User: The target is the organic hydroperoxide resistance transcriptional regulator from Bacillota.

Target sequence: MLNNELHFLLLKAFNHSNNLIIQQVYDLDLLPGQPKILEYLLEHDGTIAKNISRDHVLDKSTITSLLTRMEKQNLIVRKNQINDKRAYSIYLTEKGKESAQKVKQICGHVDDIAFKNISSEDKQQFLQTLNIIIKNLREENFQ

Starting minibinder: MDPLDEFWELMKQGQKAAAKGDKERFEEVRKAFEEFLARNSGDPLMPAWKFLMAELFSFAEEKLQ

A model of the two together, with the target as the first chain:
């Protein structure tokens, strides 16, 4: 039954979570796709588009479209790397940091909704197991 | 208008319409997307645009049922 199969549950969980985030970031003038990049940059300021693409499992053209729009919105700046003129280092602006912090709070709230009526112990076990699942799937795709 | 600017303006209008429950306005935006894709069918960013539109349309499907 689909409701007891990992691939179907992942699809539904992502869509419901992402749609709640899109609704809540509307008031921040943020567009679909931007929240995940902003939140990532809080932990990886100065990264390159290749790392963003890899860690979100999104193709480079999608990341490029998002970054170009976010730069026009003054959420990020891109700087050429000294050692590789083909790669840009990506930094949050002050406006971008403020937006990213609000996104982190919204995403945390959406996560809290998702874990309603689930014990802290069960939550930790689930997250630990899900990380192992992600690692297994990523390693198989690298083969 | 620059196609990338036009794309993101349509995304903004669509998100606004869906967030407010405005089904008729979202249908107008959906038609504008169709025309946009037709005018820009050879653009290298077409796959990225379709992917991002899919996120918006999933949101709209849930909001405008």
């Amino acid at each position: 039954m689909l409701n007891n199969e990992l691939h179907f549950l992942l699809l539904k969980a992502f869509n419901h979570s992402n749609n709640l985030i899109i609704q809540q970031v509307y008031d921040l003038d943020l567009l679909p796709g931007q929240p995940k990049i902003l939140e990532y940059l809080l932990e990886h300021d100065g990264t390159i588009a290749k790392n963003i693409s890899r860690d979100h499992v999104l193709d480079k053209s999608t990341i490029t479209s998002l970054l170009t729009r976010m730069e026009k919105q003054n959420l990020i700046v891109r700087k050429n790397q000294i050692n590789d003129k083909r790669a840009y280092s990506i930094y949050l602006t002050e406006k971008g940091k403020e937006s990213a912090q609000k996104v982190k709070q919204i995403c945390g709230h959406v996560d809290d909704i998702a874990f309603k009526n689930i014990s802290s112990e069960d939550k930790q076990q689930f997250l630990q197991t899900l990380n192992i699942i992600i690692k297994n799937l990523r390693e198989e795709n690298f083969q | 208008m620059d196609p990338l600017d036009e794309f993101w303006e349509l995304m903004k209008q669509g998100q606004k319409a869906a967030a407010k429950g405005d089904k008729e306005r979202f249908e107008e935006v959906r038609k504008a997307f169709e025309e946009f894709l037709a005018r820009n069918s050879g653009d290298p960013l077409m796959p990225a645009w379709k992917f991002l539109m899919a996120e918006l349309f999933s949101f709209a499907e849930e909001k405008l049922q």

Advisor: Every structure and effect on binding here is a computational prediction rather than a measurement.

User: The first candidate is p.Ala19Ile, in binder helix 1, where alanine rests against target Tyr26. How does it fare?

Advisor: It is predicted to be beneficial and becomes the best design so far. Isoleucine keeps that contact and also reaches target Gln23, probably covering this surface better with its larger side chain. Binder Leu4 and Leu45 also gain contacts with target Ser65 and Ser61, respectively.

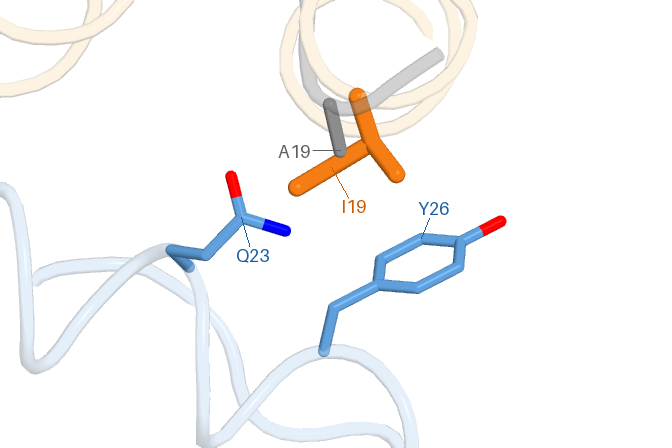
Binder p.Ala19Ile beside target Gln23 and Tyr26, with the old side chain gray, the new one orange and target residues blue. Dashes in these pictures mark polar contacts in a single prediction; the discussion ignores those that don't recur across predictions.

User: What about p.Leu4Asp? This helix 1 leucine lies against target Ser65 and Thr68.

Advisor: The calculation strongly favors it, and it is carried forward. Aspartate hydrogen-bonds to target Ser65, although binder Trp8 loses its bond to that serine's backbone. A short polar side chain seems to suit this hydroxyl-bearing patch better than a hydrophobic one.

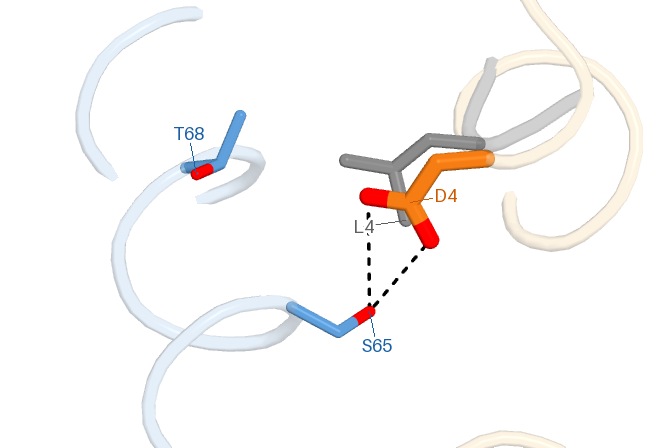
Binder p.Leu4Asp with target Ser65 and Thr68.

User: Next is p.Asp4Leu/p.Phe59Trp. Binder Asp4 bonds to target Ser65. Binder Phe59, in helix 3, contacts target Asn19, Ile22 and Gln23, with its backbone bonded to Asn19.

Advisor: The pair is predicted to be strongly deleterious and is dropped. Leucine returns to target Ser65 and Thr68 without the hydrogen bond. Tryptophan keeps phenylalanine's neighbors but loses the backbone bond, and binder Gln15 separates from target Ile22. Undoing the earlier gain at binder position 4 could explain much of this, so tryptophan's own effect is unclear.

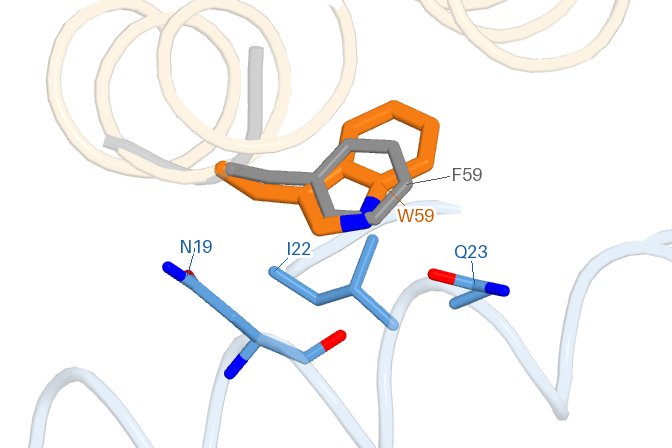
Binder p.Phe59Trp with target Asn19, Ile22 and Gln23.

User: How does p.Ala48Gly do? This helix 3 alanine touches target Ser61 and Thr62.

Advisor: It is favored by the calculation and joins the best design so far. Glycine's backbone hydrogen-bonds to target Ser61, perhaps because removing the methyl group allows a closer approach. Binder Leu45 reaches target Thr64, and binder Trp8 regains its bond to the backbone of target Ser65.

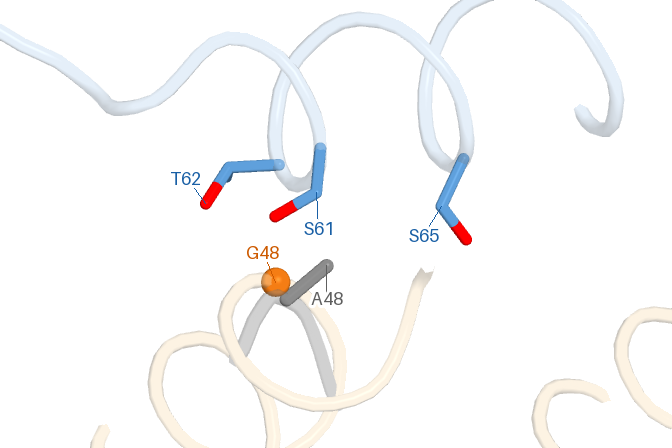
Binder p.Ala48Gly with target Ser61, Thr62 and Ser65.

User: Binder Glu62, in helix 3, hydrogen-bonds to target His16 and Asn19. What does p.Glu62Tyr do?

Advisor: The calculation disfavors it, so glutamate stays. Tyrosine lies against target Asn19 without those bonds, and the backbones of binder Ser58 and Phe59 lose their bonds to that asparagine too. The bulky ring may disturb how this helix sits.

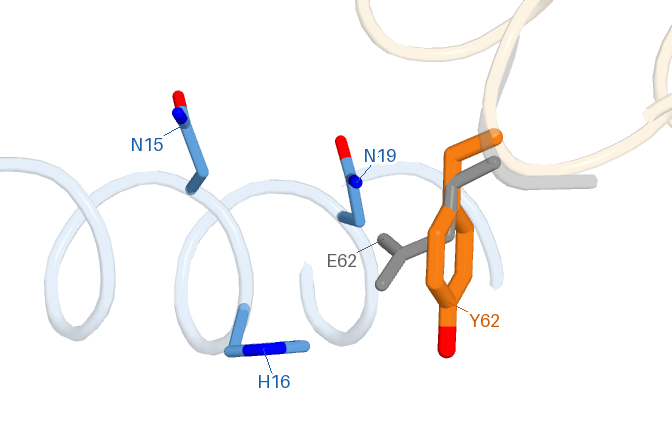
Binder p.Glu62Tyr with target Asn15, His16 and Asn19.

User: And p.Glu62Val, replacing the same hydrogen-bonding glutamate?

Advisor: This is also predicted to be deleterious and is set aside. Valine only grazes target Asn19. Binder Ser58 loses its backbone bond to that residue, and binder Gln15 its bond to the backbone of target Ile22. Valine's branching near the main chain may fit this helix poorly.

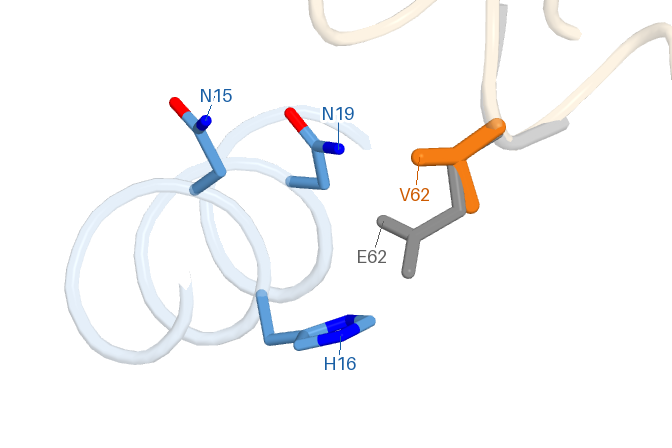
Binder p.Glu62Val with target Asn15, His16 and Asn19.

User: What if p.Glu62Ser replaces that partner of target His16 and Asn19?

Advisor: The prediction is neutral, and glutamate remains. Serine hardly reaches target Asn19, so glutamate's hydrogen bonds appear dispensable. Unlike tyrosine and valine, serine leaves the neighboring backbone bonds intact, which may explain the difference.

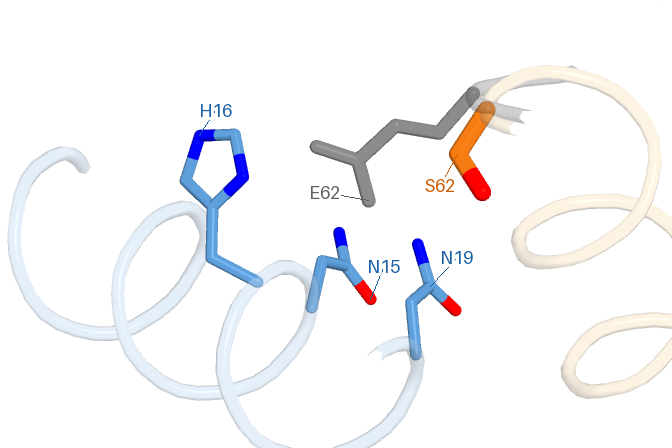
Binder p.Glu62Ser with target Asn15, His16 and Asn19.

User: In helix 1, binder Lys12 leans on target Leu31. How about p.Lys12Gln?

Advisor: It is predicted to be neutral and is not adopted. Glutamine touches the same leucine, suggesting that this contact depends on the side chain's carbon stretch more than its charge.

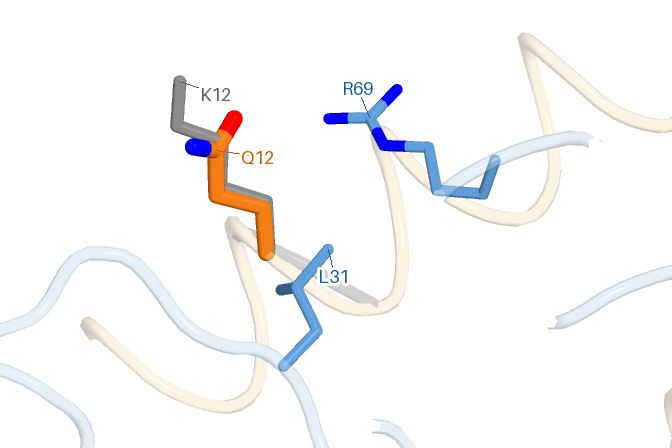
Binder p.Lys12Gln with target Leu31 and Arg69.

User: The next candidate is p.Pro44Gln, at a loop proline that just brushes target Ser61.

Advisor: It is strongly disfavored by the calculation, so proline stays. Glutamine finds no stable target contact. Binder Asp4 and Trp8 lose their hydrogen bonds to target Ser65, while binder Pro47 moves onto target Ser61 and Ser65. The rigidity of binder Pro44 may help position the surrounding interface.

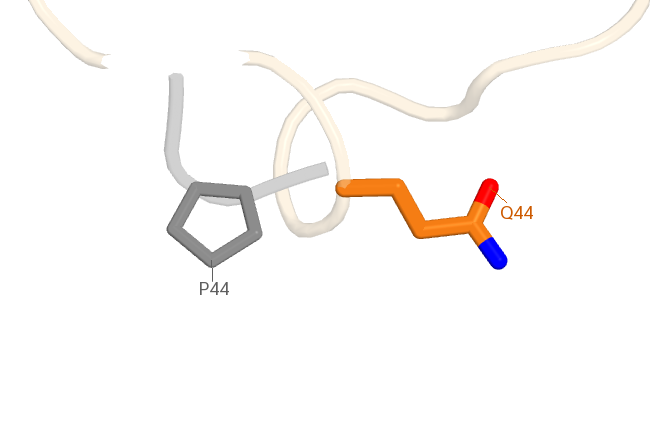
Binder p.Pro44Gln, with the old binder overlaid on the new pose.

User: What about p.Asp4Tyr/p.Glu62Tyr? The aspartate bonds to target Ser65, and the glutamate to target His16 and Asn19.

Advisor: Together they are predicted to be highly deleterious, and neither is kept. Binder Tyr4 trades target Ser65 for Thr68 and Arg69, bonding to the arginine's backbone. Binder Tyr62 rests on target His16, and the backbone bonds to target Asn19 disappear. Since p.Glu62Tyr alone costs less, the ring at binder position 4 probably adds to the penalty.

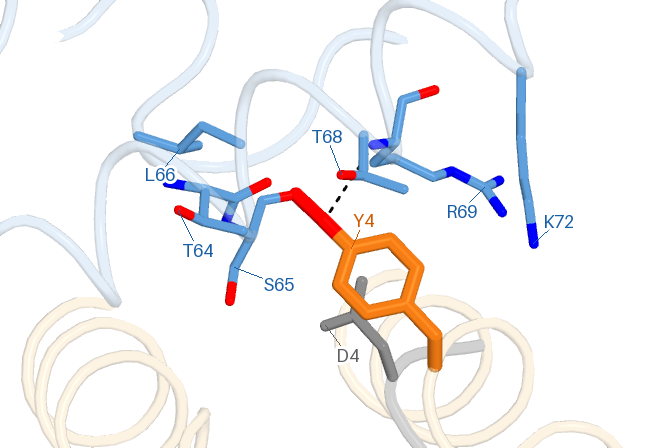
Binder p.Asp4Tyr with target residues including Ser65, Thr68 and Arg69.

User: Now consider p.Asp4Asn/p.Ala54Gly. Binder Asp4 touches and bonds to target Ser65, while Ala54, in binder helix 3, has no persistent target contact.

Advisor: The calculation favors this pair, and both enter the best design so far. Asparagine hydrogen-bonds to the side chain and backbone of target Ser65, and binder Glu9 gains a salt bridge to target Arg69. Glycine makes no lasting contact. An amide can donate as well as accept hydrogen bonds, which may help, but neither substitution is tested alone.

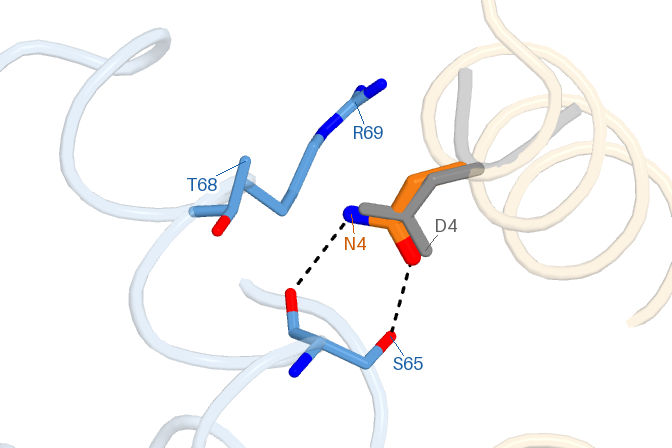
Binder p.Asp4Asn with target Ser65, Thr68 and Arg69.

User: Binder Asp5, in helix 1, forms a salt bridge with target Lys72. What happens with p.Asp5Tyr?

Advisor: A deleterious effect is predicted, so aspartate is retained. Tyrosine only skims target Arg69 and Lys72, and binder Glu62 loses its bond to target His16. This positively charged patch likely prefers an acidic partner.

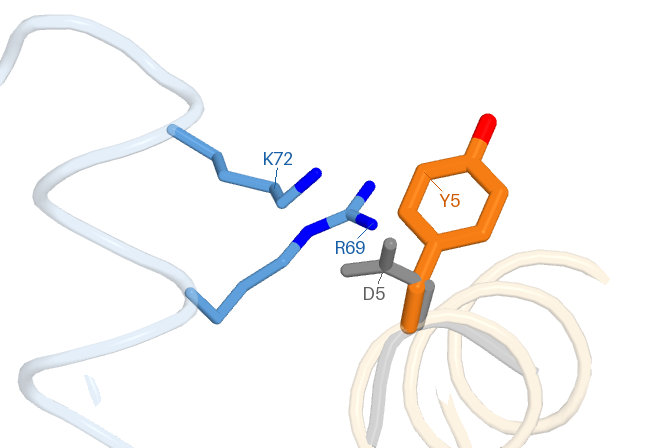
Binder p.Asp5Tyr with target Arg69 and Lys72.

User: How does p.Glu62Ser fare in the updated design, where glutamate still bonds to target His16 and Asn19?

Advisor: Again it is predicted to be neutral and is left out. Serine makes only marginal contact with target Asn19, reinforcing the inference that these side-chain bonds add little.

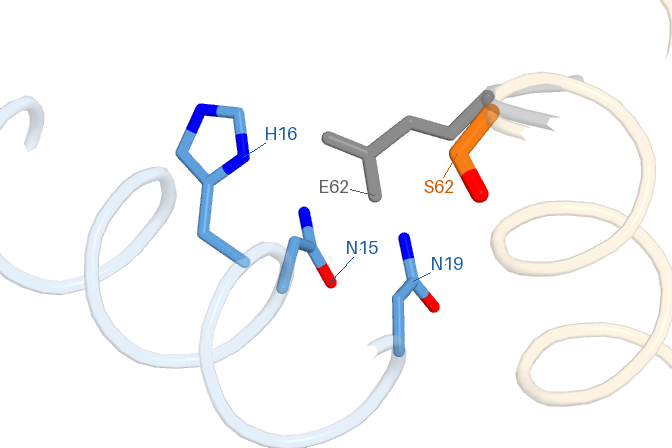
Binder p.Glu62Ser near target Asn15, His16 and Asn19.

User: What of p.Lys20Trp? This helix 1 lysine scarcely meets target Tyr26.

Advisor: The calculation is indifferent, and lysine stays. Tryptophan also just grazes the tyrosine, so the position is probably too peripheral for a larger ring to help.

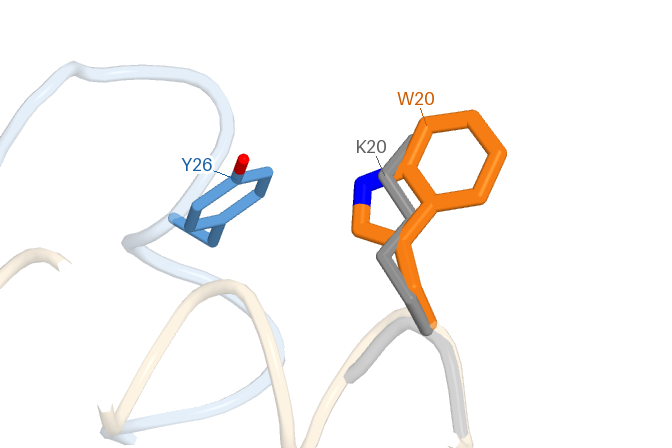
Binder p.Lys20Trp with target Tyr26.

User: Next is p.Phe59Thr. The phenylalanine covers target Asn19, Ile22 and Gln23 and bonds to Asn19 through its backbone.

Advisor: It is disfavored by the calculation and discarded. Threonine touches target Asn18 and Asn19, bonding to Asn18, but gives up Ile22 and Gln23. Binder Glu55 and Ser58 lose their bonds to target Asn18 and Asn19, respectively. The new polar contact apparently cannot replace the ring's broad packing.

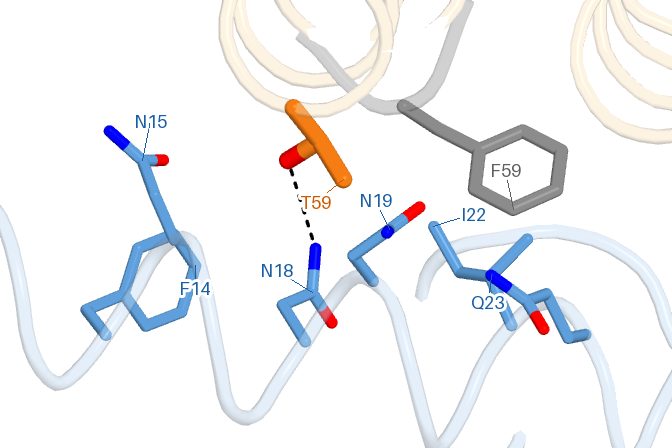
Binder p.Phe59Thr with target residues including Asn18, Asn19, Ile22 and Gln23.

User: And p.Lys20Asn, at the lysine that brushes target Tyr26?

Advisor: Its predicted effect is neutral, leaving the design unchanged. Asparagine has no consistent target contact, which again suggests that this position contributes little.

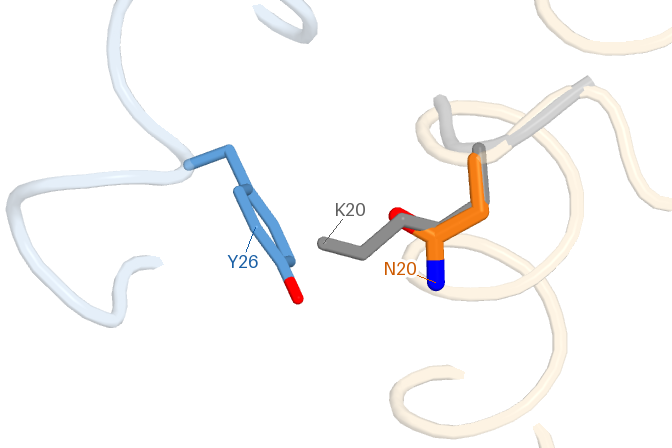
Binder p.Lys20Asn with target Tyr26.

User: Binder Trp8, in helix 1, sits among target Leu31, Ser65, Leu66 and Arg69 and hydrogen-bonds to Ser65. What does p.Trp8Glu do?

Advisor: It is predicted to be strongly deleterious, so tryptophan remains. Glutamate still touches target Leu31 and forms a salt bridge with Arg69, but abandons Ser65 and Leu66. Binder Glu9 loses its own bridge to that arginine. This partly hydrophobic site seems to need the large ring more than a charge.

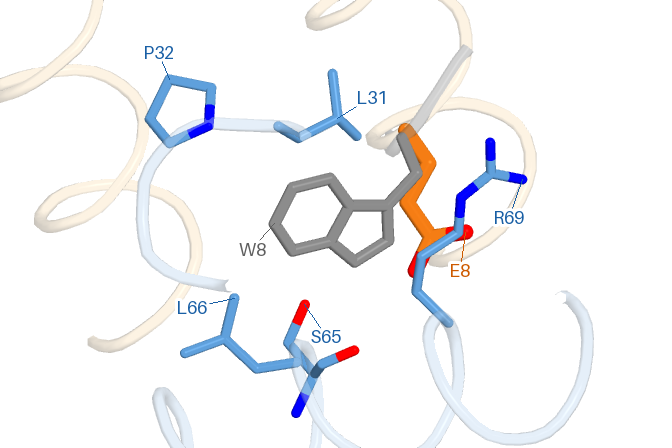
Binder p.Trp8Glu with target residues including Leu31, Ser65, Leu66 and Arg69.

User: How about p.Leu52Tyr? This helix 3 leucine nestles against target Thr62 and Leu66.

Advisor: The calculation heavily disfavors it, and leucine is kept. Tyrosine retains those neighbors, reaches target Gly33 and bonds to the backbone of target Thr62, while binder Ser58 loses its bond to target Asn19. Crowding is possible, but the contacts do not clearly explain so large a penalty.

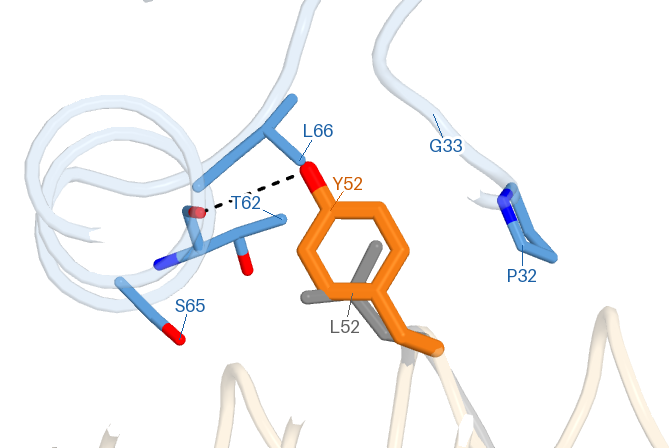
Binder p.Leu52Tyr with target residues including Gly33, Thr62 and Leu66.

User: Binder Glu55, in helix 3, hydrogen-bonds to target Asn18 and forms a salt bridge with target Lys36. What about p.Glu55Tyr?

Advisor: It comes out neutral in the calculation, so glutamate stays. Tyrosine instead lies against target Phe14, Pro32 and Gly33, and this packing may offset the lost polar contacts.

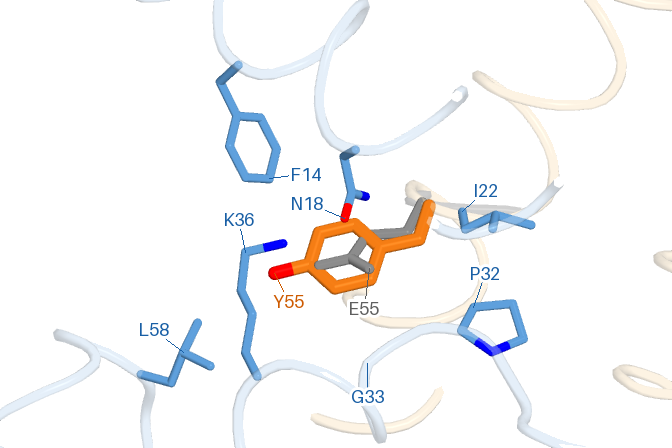
Binder p.Glu55Tyr with target residues including Phe14, Asn18, Pro32, Gly33 and Lys36.

User: Which design is best overall?

Advisor: It carries p.Leu4Asn/p.Ala19Ile/p.Ala48Gly/p.Ala54Gly relative to the start. The calculation strongly favors it over the starting design and is confident in its predicted interface.

Final sequence: MDPNDEFWELMKQGQKAAIKGDKERFEEVRKAFEEFLARNSGDPLMPGWKFLMGELFSFAEEKLQ

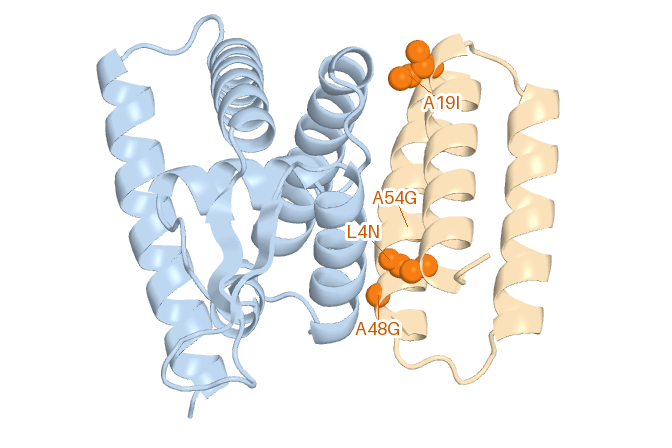
The final complex, with the target pale blue, the binder pale orange and side chains that differ from the start as orange spheres.

User: What does this target want from a binder?

Advisor: Along binder helix 1, the predictions favor a short polar side chain at position 4 for target Ser65, an acid at 5 for target Lys72, and tryptophan at 8 among target Leu31, Ser65, Leu66 and Arg69. They prefer isoleucine to alanine at binder position 19, against target Gln23 and Tyr26.

Along binder helix 3, they favor glycine at 48 beside target Ser61, leucine at 52 against target Thr62 and Leu66, and phenylalanine at 59 across target Asn19, Ile22 and Gln23. Binder positions 12, 20 and 55 tolerate the substitutions tried, and 62 accepts glutamate or serine.

On the binder, the predictions argue against leucine and probably tyrosine at 4, tyrosine at 5 or 52, tyrosine or valine at 62, and smaller polar replacements for the rings at 8 and 59. They also favor keeping binder Pro44 in its loop, even though it hardly meets the target.